# Side-chain changes at a nanobody interface with a DUF982 protein

The surface covered by the nanobody is a helical face on which aliphatic side chains lie among acidic and amide groups. It belongs to a DUF982 domain-containing protein from the Rhizobium/Agrobacterium group.

Target sequence: MESGTNGSNFNLIGWRSSNVTSSIKRVFRPLRFDREGNGCIFIGSVEDAIEFVADSWPVRAGEAYENALQACIDGINDRISPNAVRQILYSSATAAGLHVSE

Starting nanobody: EVQLVESGGGLVRAGGSLRLSCAASLRVIFRLPYRAGWFRQDPGKEREFVAAIDSSDGSTSYPDSVKGRFTISKDNARNAVYLQMNNLKPEDTAVYYCAVVLIIPRSGEEYDYWGQGTQVTVSS

Backbone model:
Amino acid sequence: MESGTNGSNFNLIGWRSSNVTSSIKRVFRPLRFDREGNGCIFIGSVEDAIEFVADSWPVRAGEAYENALQACIDGINDRISPNAVRQILYSSATAAGLHVSE
Amino acid sequence: EVQLVESGGGLVRAGGSLRLSCAASLRVIFRLPYRAGWFRQDPGKEREFVAAIDSSDGSTSYPDSVKGRFTISKDNARNAVYLQMNNLKPEDTAVYYCAVVLIIPRSGEEYDYWGQGTQVTVSS
Repeated sequence: MESGTNGSNFNLIGWRSSNVTSSIKRVFRPLRFDREGNGCIFIGSVEDAIEFVADSWPVRAGEAYENALQACIDGINDRISPNAVRQILYSSATAAGLHVSE
Repeated sequence: EVQLVESGGGLVRAGGSLRLSCAASLRVIFRLPYRAGWFRQDPGKEREFVAAIDSSDGSTSYPDSVKGRFTISKDNARNAVYLQMNNLKPEDTAVYYCAVVLIIPRSGEEYDYWGQGTQVTVSS
């Protein structure tokens, strides 16, 4: 009889249609990430940043990872600017030992 | 911004099966810590919880009305969440909505996303 408890974990107060889309990425001046033996990649949007953090971060645990992920999600939800995401991504990547440059 | 889209709805006879899918415009969402769920609603009624899954441990929950007939699942490779609905009854007729809550380790920072809905109609 406890099945309704998990259903209540979905907050209905924030209900909104997600049919409204924007094709415009949240761009920022690119960051360059050097890959060991594989050249480099450039991350120049919040959308690309969140995929990079989710898929390419060296250790998906700890403060640097959590800060980078938080910034990307906040940026996707327009809580912080794309440039703010960039700054946090840069500092978090540096703290995580990634080879990142501006 | 983030857009959830349900698919797989339609008309089916009682006793039949349907599989609903939930996809996101930002596909990476299904590779992050999240909870996903399915809800349903008839016009003029309150939204009813149908199924939920936690991405971290795979745990699921269902109300008694669908338990044993419906199964929520996730597929990380396809960046999707599914609802398998078996032994459908006319009472299951509703618009079905996908919902996703991103779970961030810091307290108080949860982002909810909802789909537009897909119609499921079960005829006698």

Numbering is sequential along each chain and follows no antibody scheme. Initially, the nanobody's CDR1 loop lies over target Ile50 to Asp55, CDR3 follows target Glu66 to Arg79, and the framework meets the target's N-terminal segment. All structures are computed, and every effect comes from comparing predicted interfaces, with nothing measured. Each mutant is made from, and judged against, the best design so far, called the template.

## p.Arg35Glu + p.Tyr111Arg + p.Asp112Tyr

Together, these changes sharply decrease predicted affinity. In the template, nanobody Arg35 rests on target Phe10, while nanobody Tyr111 lies against target Ile73, Asn77 and Arg79 and hydrogen-bonds to Asp74. Nanobody Asp112 only grazes target Asn11. The mutant cannot be placed reliably, and no single change can be blamed.

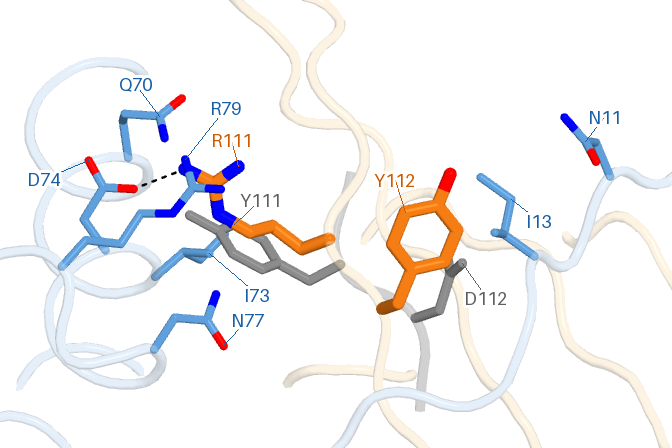
Changes p.Tyr111Arg + p.Asp112Tyr near target Asn11, Ile73, Asp74 and Arg79, with old side chains gray, new ones orange and target residues blue. The close-ups each come from a single predicted structure, whose polar contacts are dashed; the text counts only contacts that most of the models share.

## p.Ser61Leu

The p.Ser61Leu mutant underperforms in silico. The original CDR2 serine just brushes target Asn6, and the leucine yields no dependable binding geometry. So marginal a contact does not explain the loss.

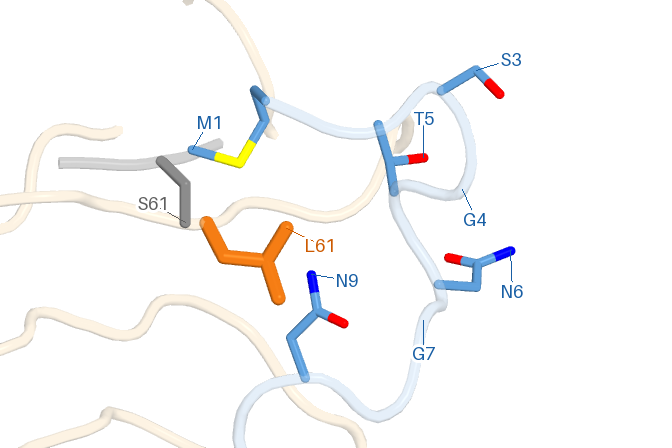
The p.Ser61Leu change beside target Thr5, Asn6 and Gly7.

## p.Glu109Arg

Predicted affinity increases with p.Glu109Arg, which enters the template. The CDR3 glutamate has no stable partner, whereas arginine forms a salt bridge with target Asp74 and leans on target Arg79. Pairing with the acid plausibly outweighs the cost of bringing positive charges together.

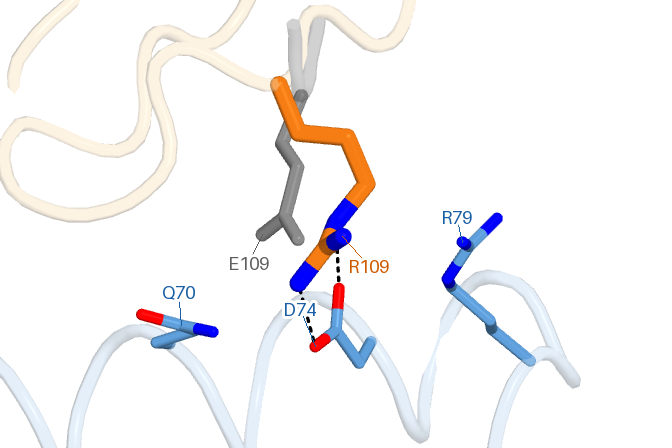
The p.Glu109Arg change with target Gln70, Asp74 and Arg79.

## p.Leu26Phe + p.Val28Ile + p.Glu110Thr

The modelled interface deteriorates severely with this combination. Beforehand, nanobody Leu26 contacts target Ile76, Val28 sits on target Ile50 and Glu51, and Glu110 scarcely reaches target Asn9. Larger CDR1 side chains may crowd this patch, but the mutant has no trustworthy pose in which to check.

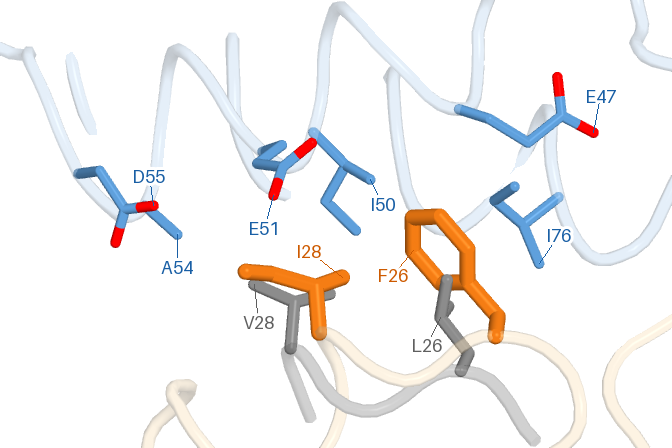
Changes p.Leu26Phe + p.Val28Ile near target Ile50, Glu51 and Ile76.

## p.Leu26Val + p.Arg106Tyr + p.Tyr113Thr

This mutant greatly underperforms in silico. In the template, nanobody Leu26 meets target Ile76, Arg106 forms a salt bridge with target Glu66 and a hydrogen bond with Asn67, and nanobody Tyr113 hydrogen-bonds to target Asn77. Shorter side chains or the lost charge could each matter, although the mutant's placement is too uncertain to tell.

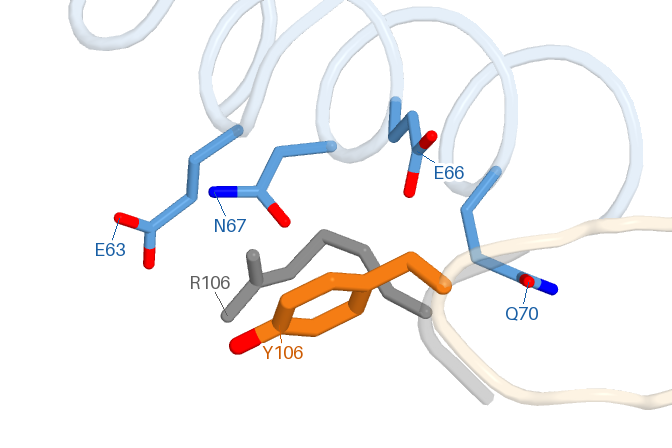
The p.Arg106Tyr change with target Glu63, Glu66, Asn67 and Gln70.

## p.Arg35Tyr + p.Ile104Thr + p.Tyr111Asp

A large decrease in predicted affinity follows these changes. The nanobody shifts, and its residue 35 moves from target Asn9 to Phe10. Threonine at 104 keeps the isoleucine's contacts with target Gln70 and Ile73. Aspartate at 111 exchanges target Ile73 and Asp74 for a hydrogen bond to Asn77 and a salt bridge to Arg79, while nanobody Arg109 loses its bridge to target Asp74. The new polar pairs apparently fail to compensate.

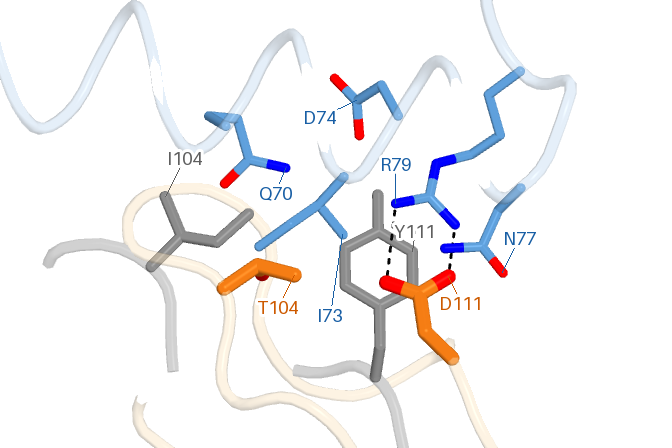
Changes p.Ile104Thr + p.Tyr111Asp near target Gln70, Ile73, Asn77 and Arg79.

## p.Ile104Met

With p.Ile104Met, the modelled interface deteriorates. Methionine touches target Gln70 and Ile73 just as isoleucine does, but CDR1 rearranges: nanobody Leu32 leaves target Ile50 and Ala54, which nanobody Leu26 and Val28 respectively pick up. The cost may therefore be indirect.

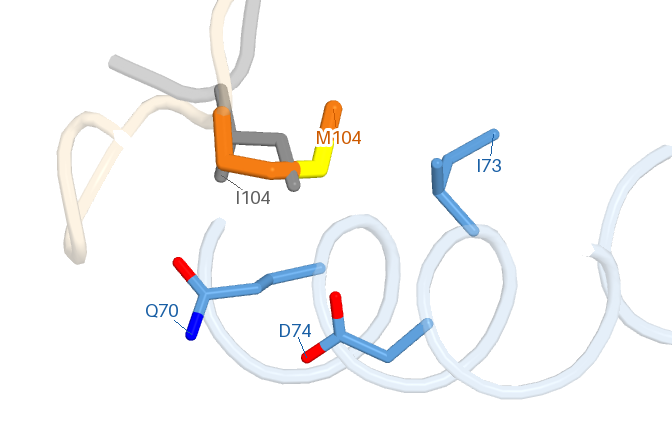
The p.Ile104Met change beside target Gln70, Ile73 and Asp74.

## p.Arg106Val

Predicted affinity decreases with p.Arg106Val. Valine still touches target Glu66, but cannot supply the arginine's salt bridge to it or the hydrogen bond to target Asn67. This acidic site seems to prefer a long, positive side chain to nonpolar contact alone.

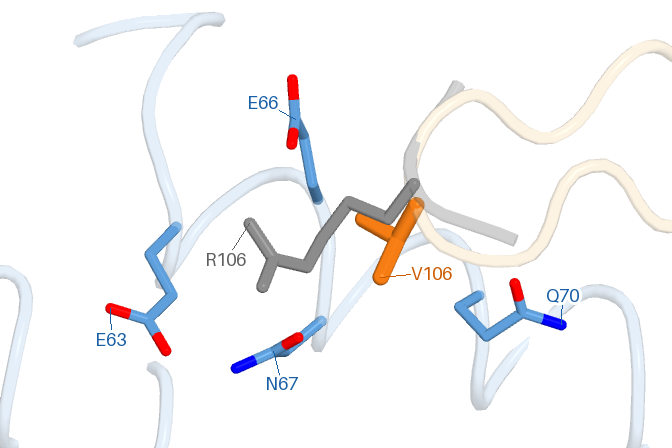
The p.Arg106Val change near target Glu66 and Asn67.

## p.Tyr111Ile

On its own, p.Tyr111Ile underperforms in silico by a wide margin. The tyrosine lies against target Ile73, Asp74 and Asn77 and hydrogen-bonds to Asp74, whereas the isoleucine mutant finds no convincing pose. A ring carrying a hydroxyl probably suits this mixed surface by serving nonpolar and polar neighbours at once.

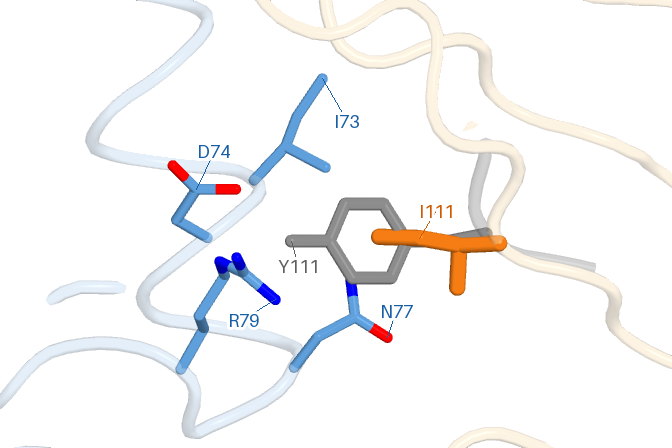
The p.Tyr111Ile mutant laid onto the template's pose, with target Ile73, Asp74 and Asn77.

## p.Asp112Trp

The modelled interface improves with p.Asp112Trp, and the change is carried forward. Neither side chain does much directly: aspartate skims target Asn11, and tryptophan skims target Asn6. The pose shifts, however, bringing nanobody Ile104 onto target Glu66 and Leu69 and giving nanobody Arg106 a backbone hydrogen bond with target Glu66. Framework Arg47 and Tyr97 release target Trp15. The benefit may come from this repositioning.

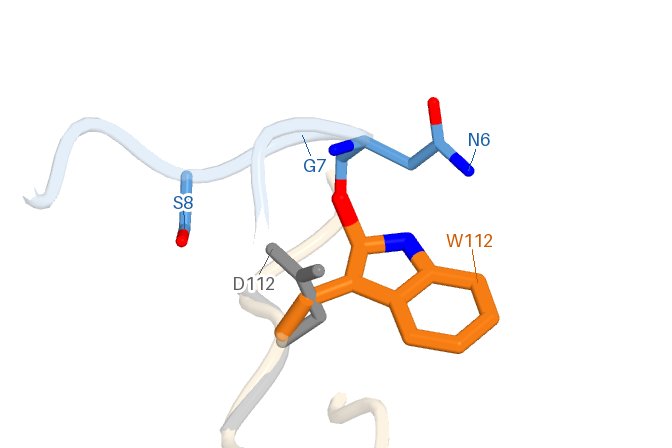
The p.Asp112Trp change near target Asn6, Gly7 and Ser8, with the earlier nanobody laid onto the mutant's pose.

## p.Ile103Leu

The conservative change p.Ile103Leu decreases predicted affinity. Neither isomer makes lasting contact with the target, yet the pose moves and nanobody Ile104 trades target Glu66 and Leu69 for Ile73. The backbone bond between nanobody Arg106 and target Glu66 also disappears. Residue 103 may help to shape CDR3.

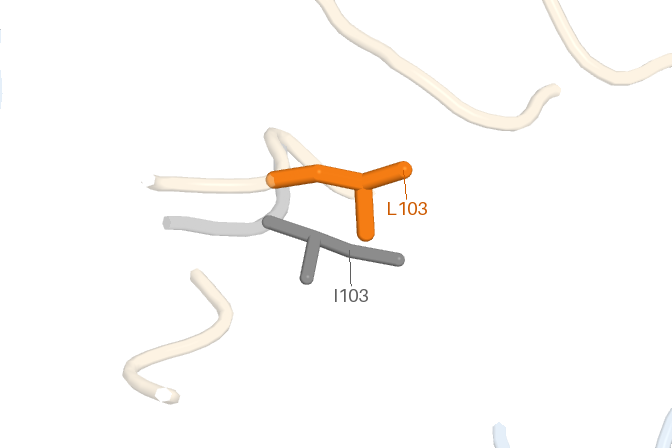
The p.Ile103Leu change, with the earlier nanobody laid onto the mutant's pose and no target residue near enough to draw.

## p.Pro105Leu

The p.Pro105Leu mutant underperforms the template in silico. Proline rests on target Glu66, which leucine hardly reaches. As the pose shifts, that glutamate also loses its packing with nanobody Ile104 and its backbone bond with nanobody Arg106. Proline's rigidity may hold this stretch against the helix.

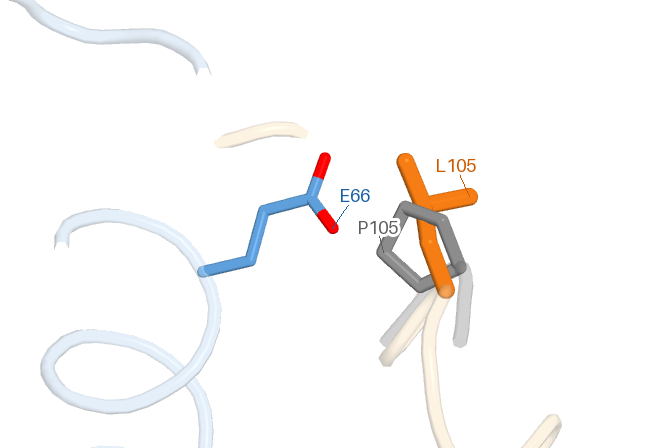
The p.Pro105Leu change beside target Glu66, with the earlier nanobody laid onto the mutant's pose.

## p.Leu32Phe + p.Ile104Leu + p.Tyr111Leu

Predicted affinity decreases steeply for this mutant, which has no reliable pose. In the template, nanobody Leu32 covers target Ile50, Ala54 and Leu69, and nanobody Ile104 covers target Glu66, Leu69 and Gln70. Leucine at 111 cannot reproduce the tyrosine's hydrogen bond to target Asp74. The result agrees with p.Tyr111Ile, though the other changes may contribute.

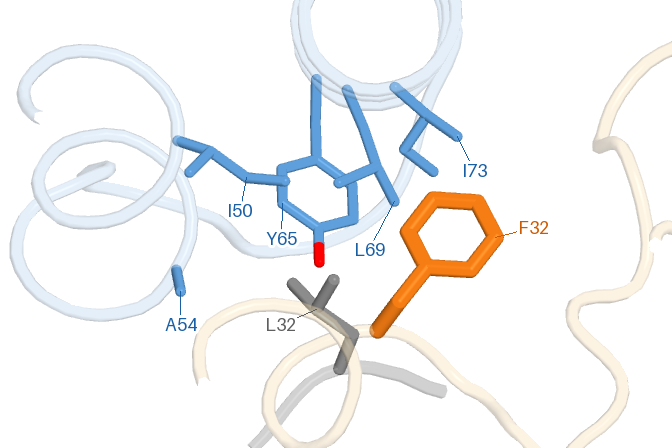
The p.Leu32Phe change near target Ile50, Ala54, Tyr65 and Leu69, with the mutant laid onto the template's pose.

## p.Leu32Ile + p.Gly37Val + p.Ile104Phe

This combination outperforms the template in silico and replaces it. Isoleucine at 32 keeps target Ala54 and Leu69 but gives up Ile50. Phenylalanine at 104 retains target Glu66, Leu69 and Gln70, and nanobody residue 37 has no steady target contact before or after. In the shifted pose, nanobody Pro33 reaches target Tyr65 and nanobody Tyr111 hydrogen-bonds to target Gln70, while nanobody Pro105 leaves target Glu66. The loops may fit better overall, but the gain cannot be assigned to one change.

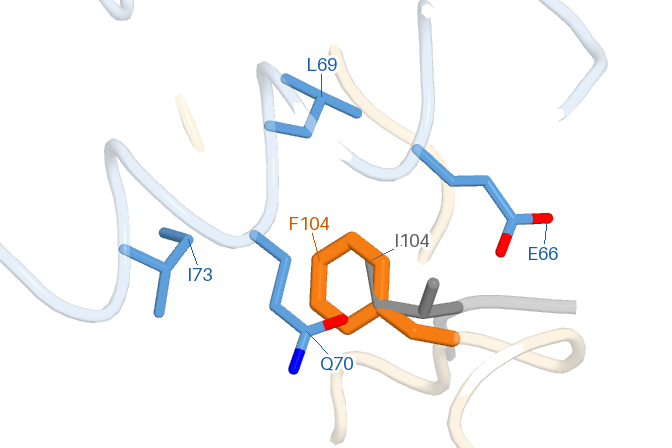
The p.Ile104Phe change with target Glu66, Leu69, Gln70 and Ile73.

## p.Arg31Asn

The modelled interface deteriorates greatly with p.Arg31Asn. The CDR1 arginine forms salt bridges with target Glu51 and Asp55, whereas the shorter, neutral asparagine offers only a hydrogen bond to Asp55. Nanobody Ile32 and Pro33 also lose target Ala54 and Tyr65, respectively. Charge pairing thus appears to anchor the loop.

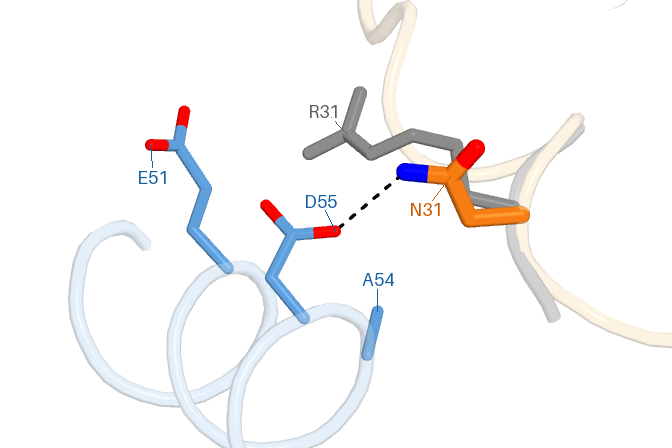
The p.Arg31Asn change near target Glu51, Ala54 and Asp55.

## p.Val28Ser

A decrease in predicted affinity accompanies p.Val28Ser. Serine keeps the valine's contact with target Glu51 but loses Ile50, probably because a small polar group covers that hydrophobic side chain poorly.

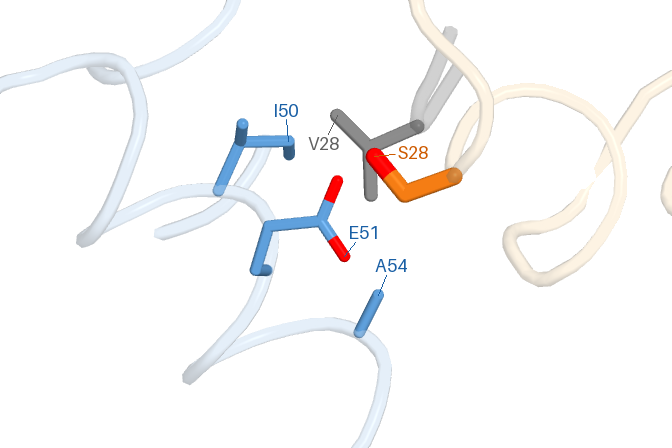
The p.Val28Ser change beside target Ile50 and Glu51.

## p.Arg31Tyr + p.Phe104Leu + p.Ser107Arg

In silico, this mutant underperforms heavily. Tyrosine at 31 merely rests on target Asp55, without the arginine's salt bridges. The pose shifts, and leucine at 104 keeps target Gln70 but exchanges Glu66 and Leu69 for Ile73. Arginine at 107 loses the serine's hydrogen bond to target Gln70 and finds no stable partner. The lost salt bridges echo p.Arg31Asn, but their share is not isolated here.

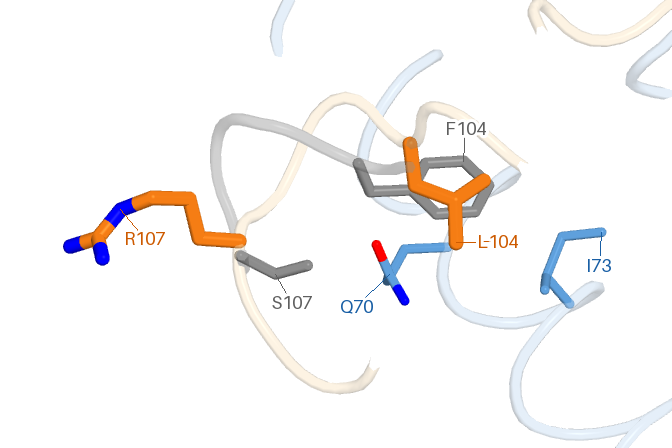
Changes p.Phe104Leu + p.Ser107Arg near target Gln70 and Ile73, with the earlier nanobody laid onto the mutant's pose.

## p.Leu26Lys

Predicted affinity decreases sharply with p.Leu26Lys. Leucine spans target Ile50 and Ile76, while lysine retains only Ile76. Nanobody Pro33 also parts from target Tyr65, and nanobody Tyr111 from target Gln70. A charge on this hydrophobic patch may unsettle both loops.

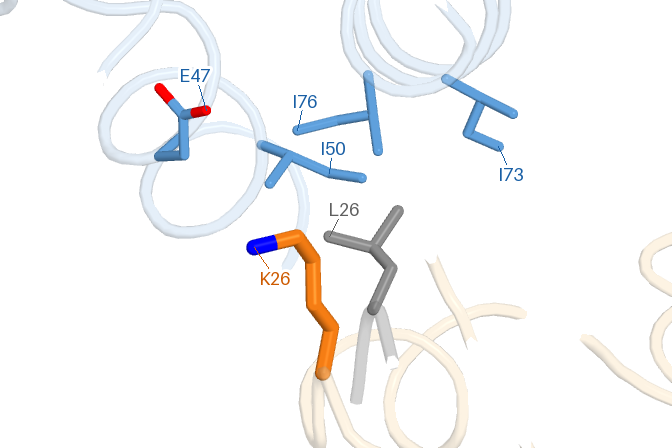
The p.Leu26Lys change with target Glu47, Ile50, Ile73 and Ile76.

## The resulting design and the target's preferences

The best design carries p.Leu32Ile + p.Gly37Val + p.Ile104Phe + p.Glu109Arg + p.Asp112Trp. It far outperforms the starting nanobody in silico, and its interface is predicted with confidence.

Final sequence: EVQLVESGGGLVRAGGSLRLSCAASLRVIFRIPYRAVWFRQDPGKEREFVAAIDSSDGSTSYPDSVKGRFTISKDNARNAVYLQMNNLKPEDTAVYYCAVVLIFPRSGREYWYWGQGTQVTVSS

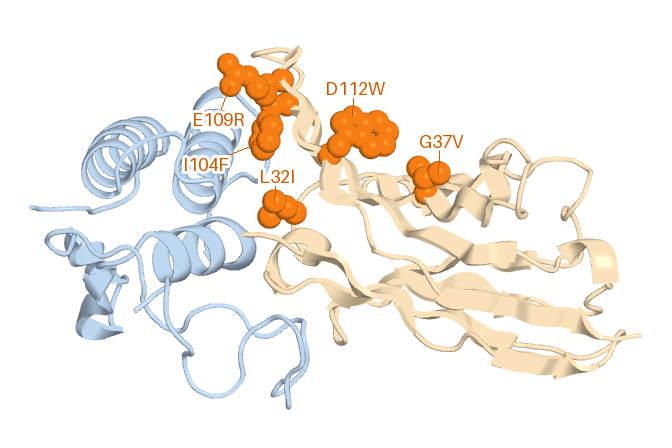
The whole final complex, with the target pale blue, the nanobody pale orange and side chains that differ from the start as orange spheres.

In CDR1, the predictions favor aliphatic Leu26 and Val28 over the patch formed by target Ile50 and Ile76, a long cation at 31 facing target Glu51 and Asp55, and an aliphatic residue at 32 against target Ala54 and Leu69.

In CDR3, they favor arginine at 106 beside target Glu66, and tyrosine at 111, which covers target Ile73 and hydrogen-bonds to Gln70 and Asp74. Position 104 suits a hydrophobic group seated on target Glu66, Leu69 and Gln70, although phenylalanine is supported only in combination. Arginine is preferred to glutamate at 109, even though its salt bridge is absent from the final model. Nanobody Ile103, Pro105 and Trp112 are favored despite little direct contact in that model, possibly because they position the loop.

The predictions argue against removing the charge at nanobody position 31 or 106, replacing Tyr111 with an aliphatic or charged residue, and placing polar side chains over the target's Ile50 and Ile76 patch.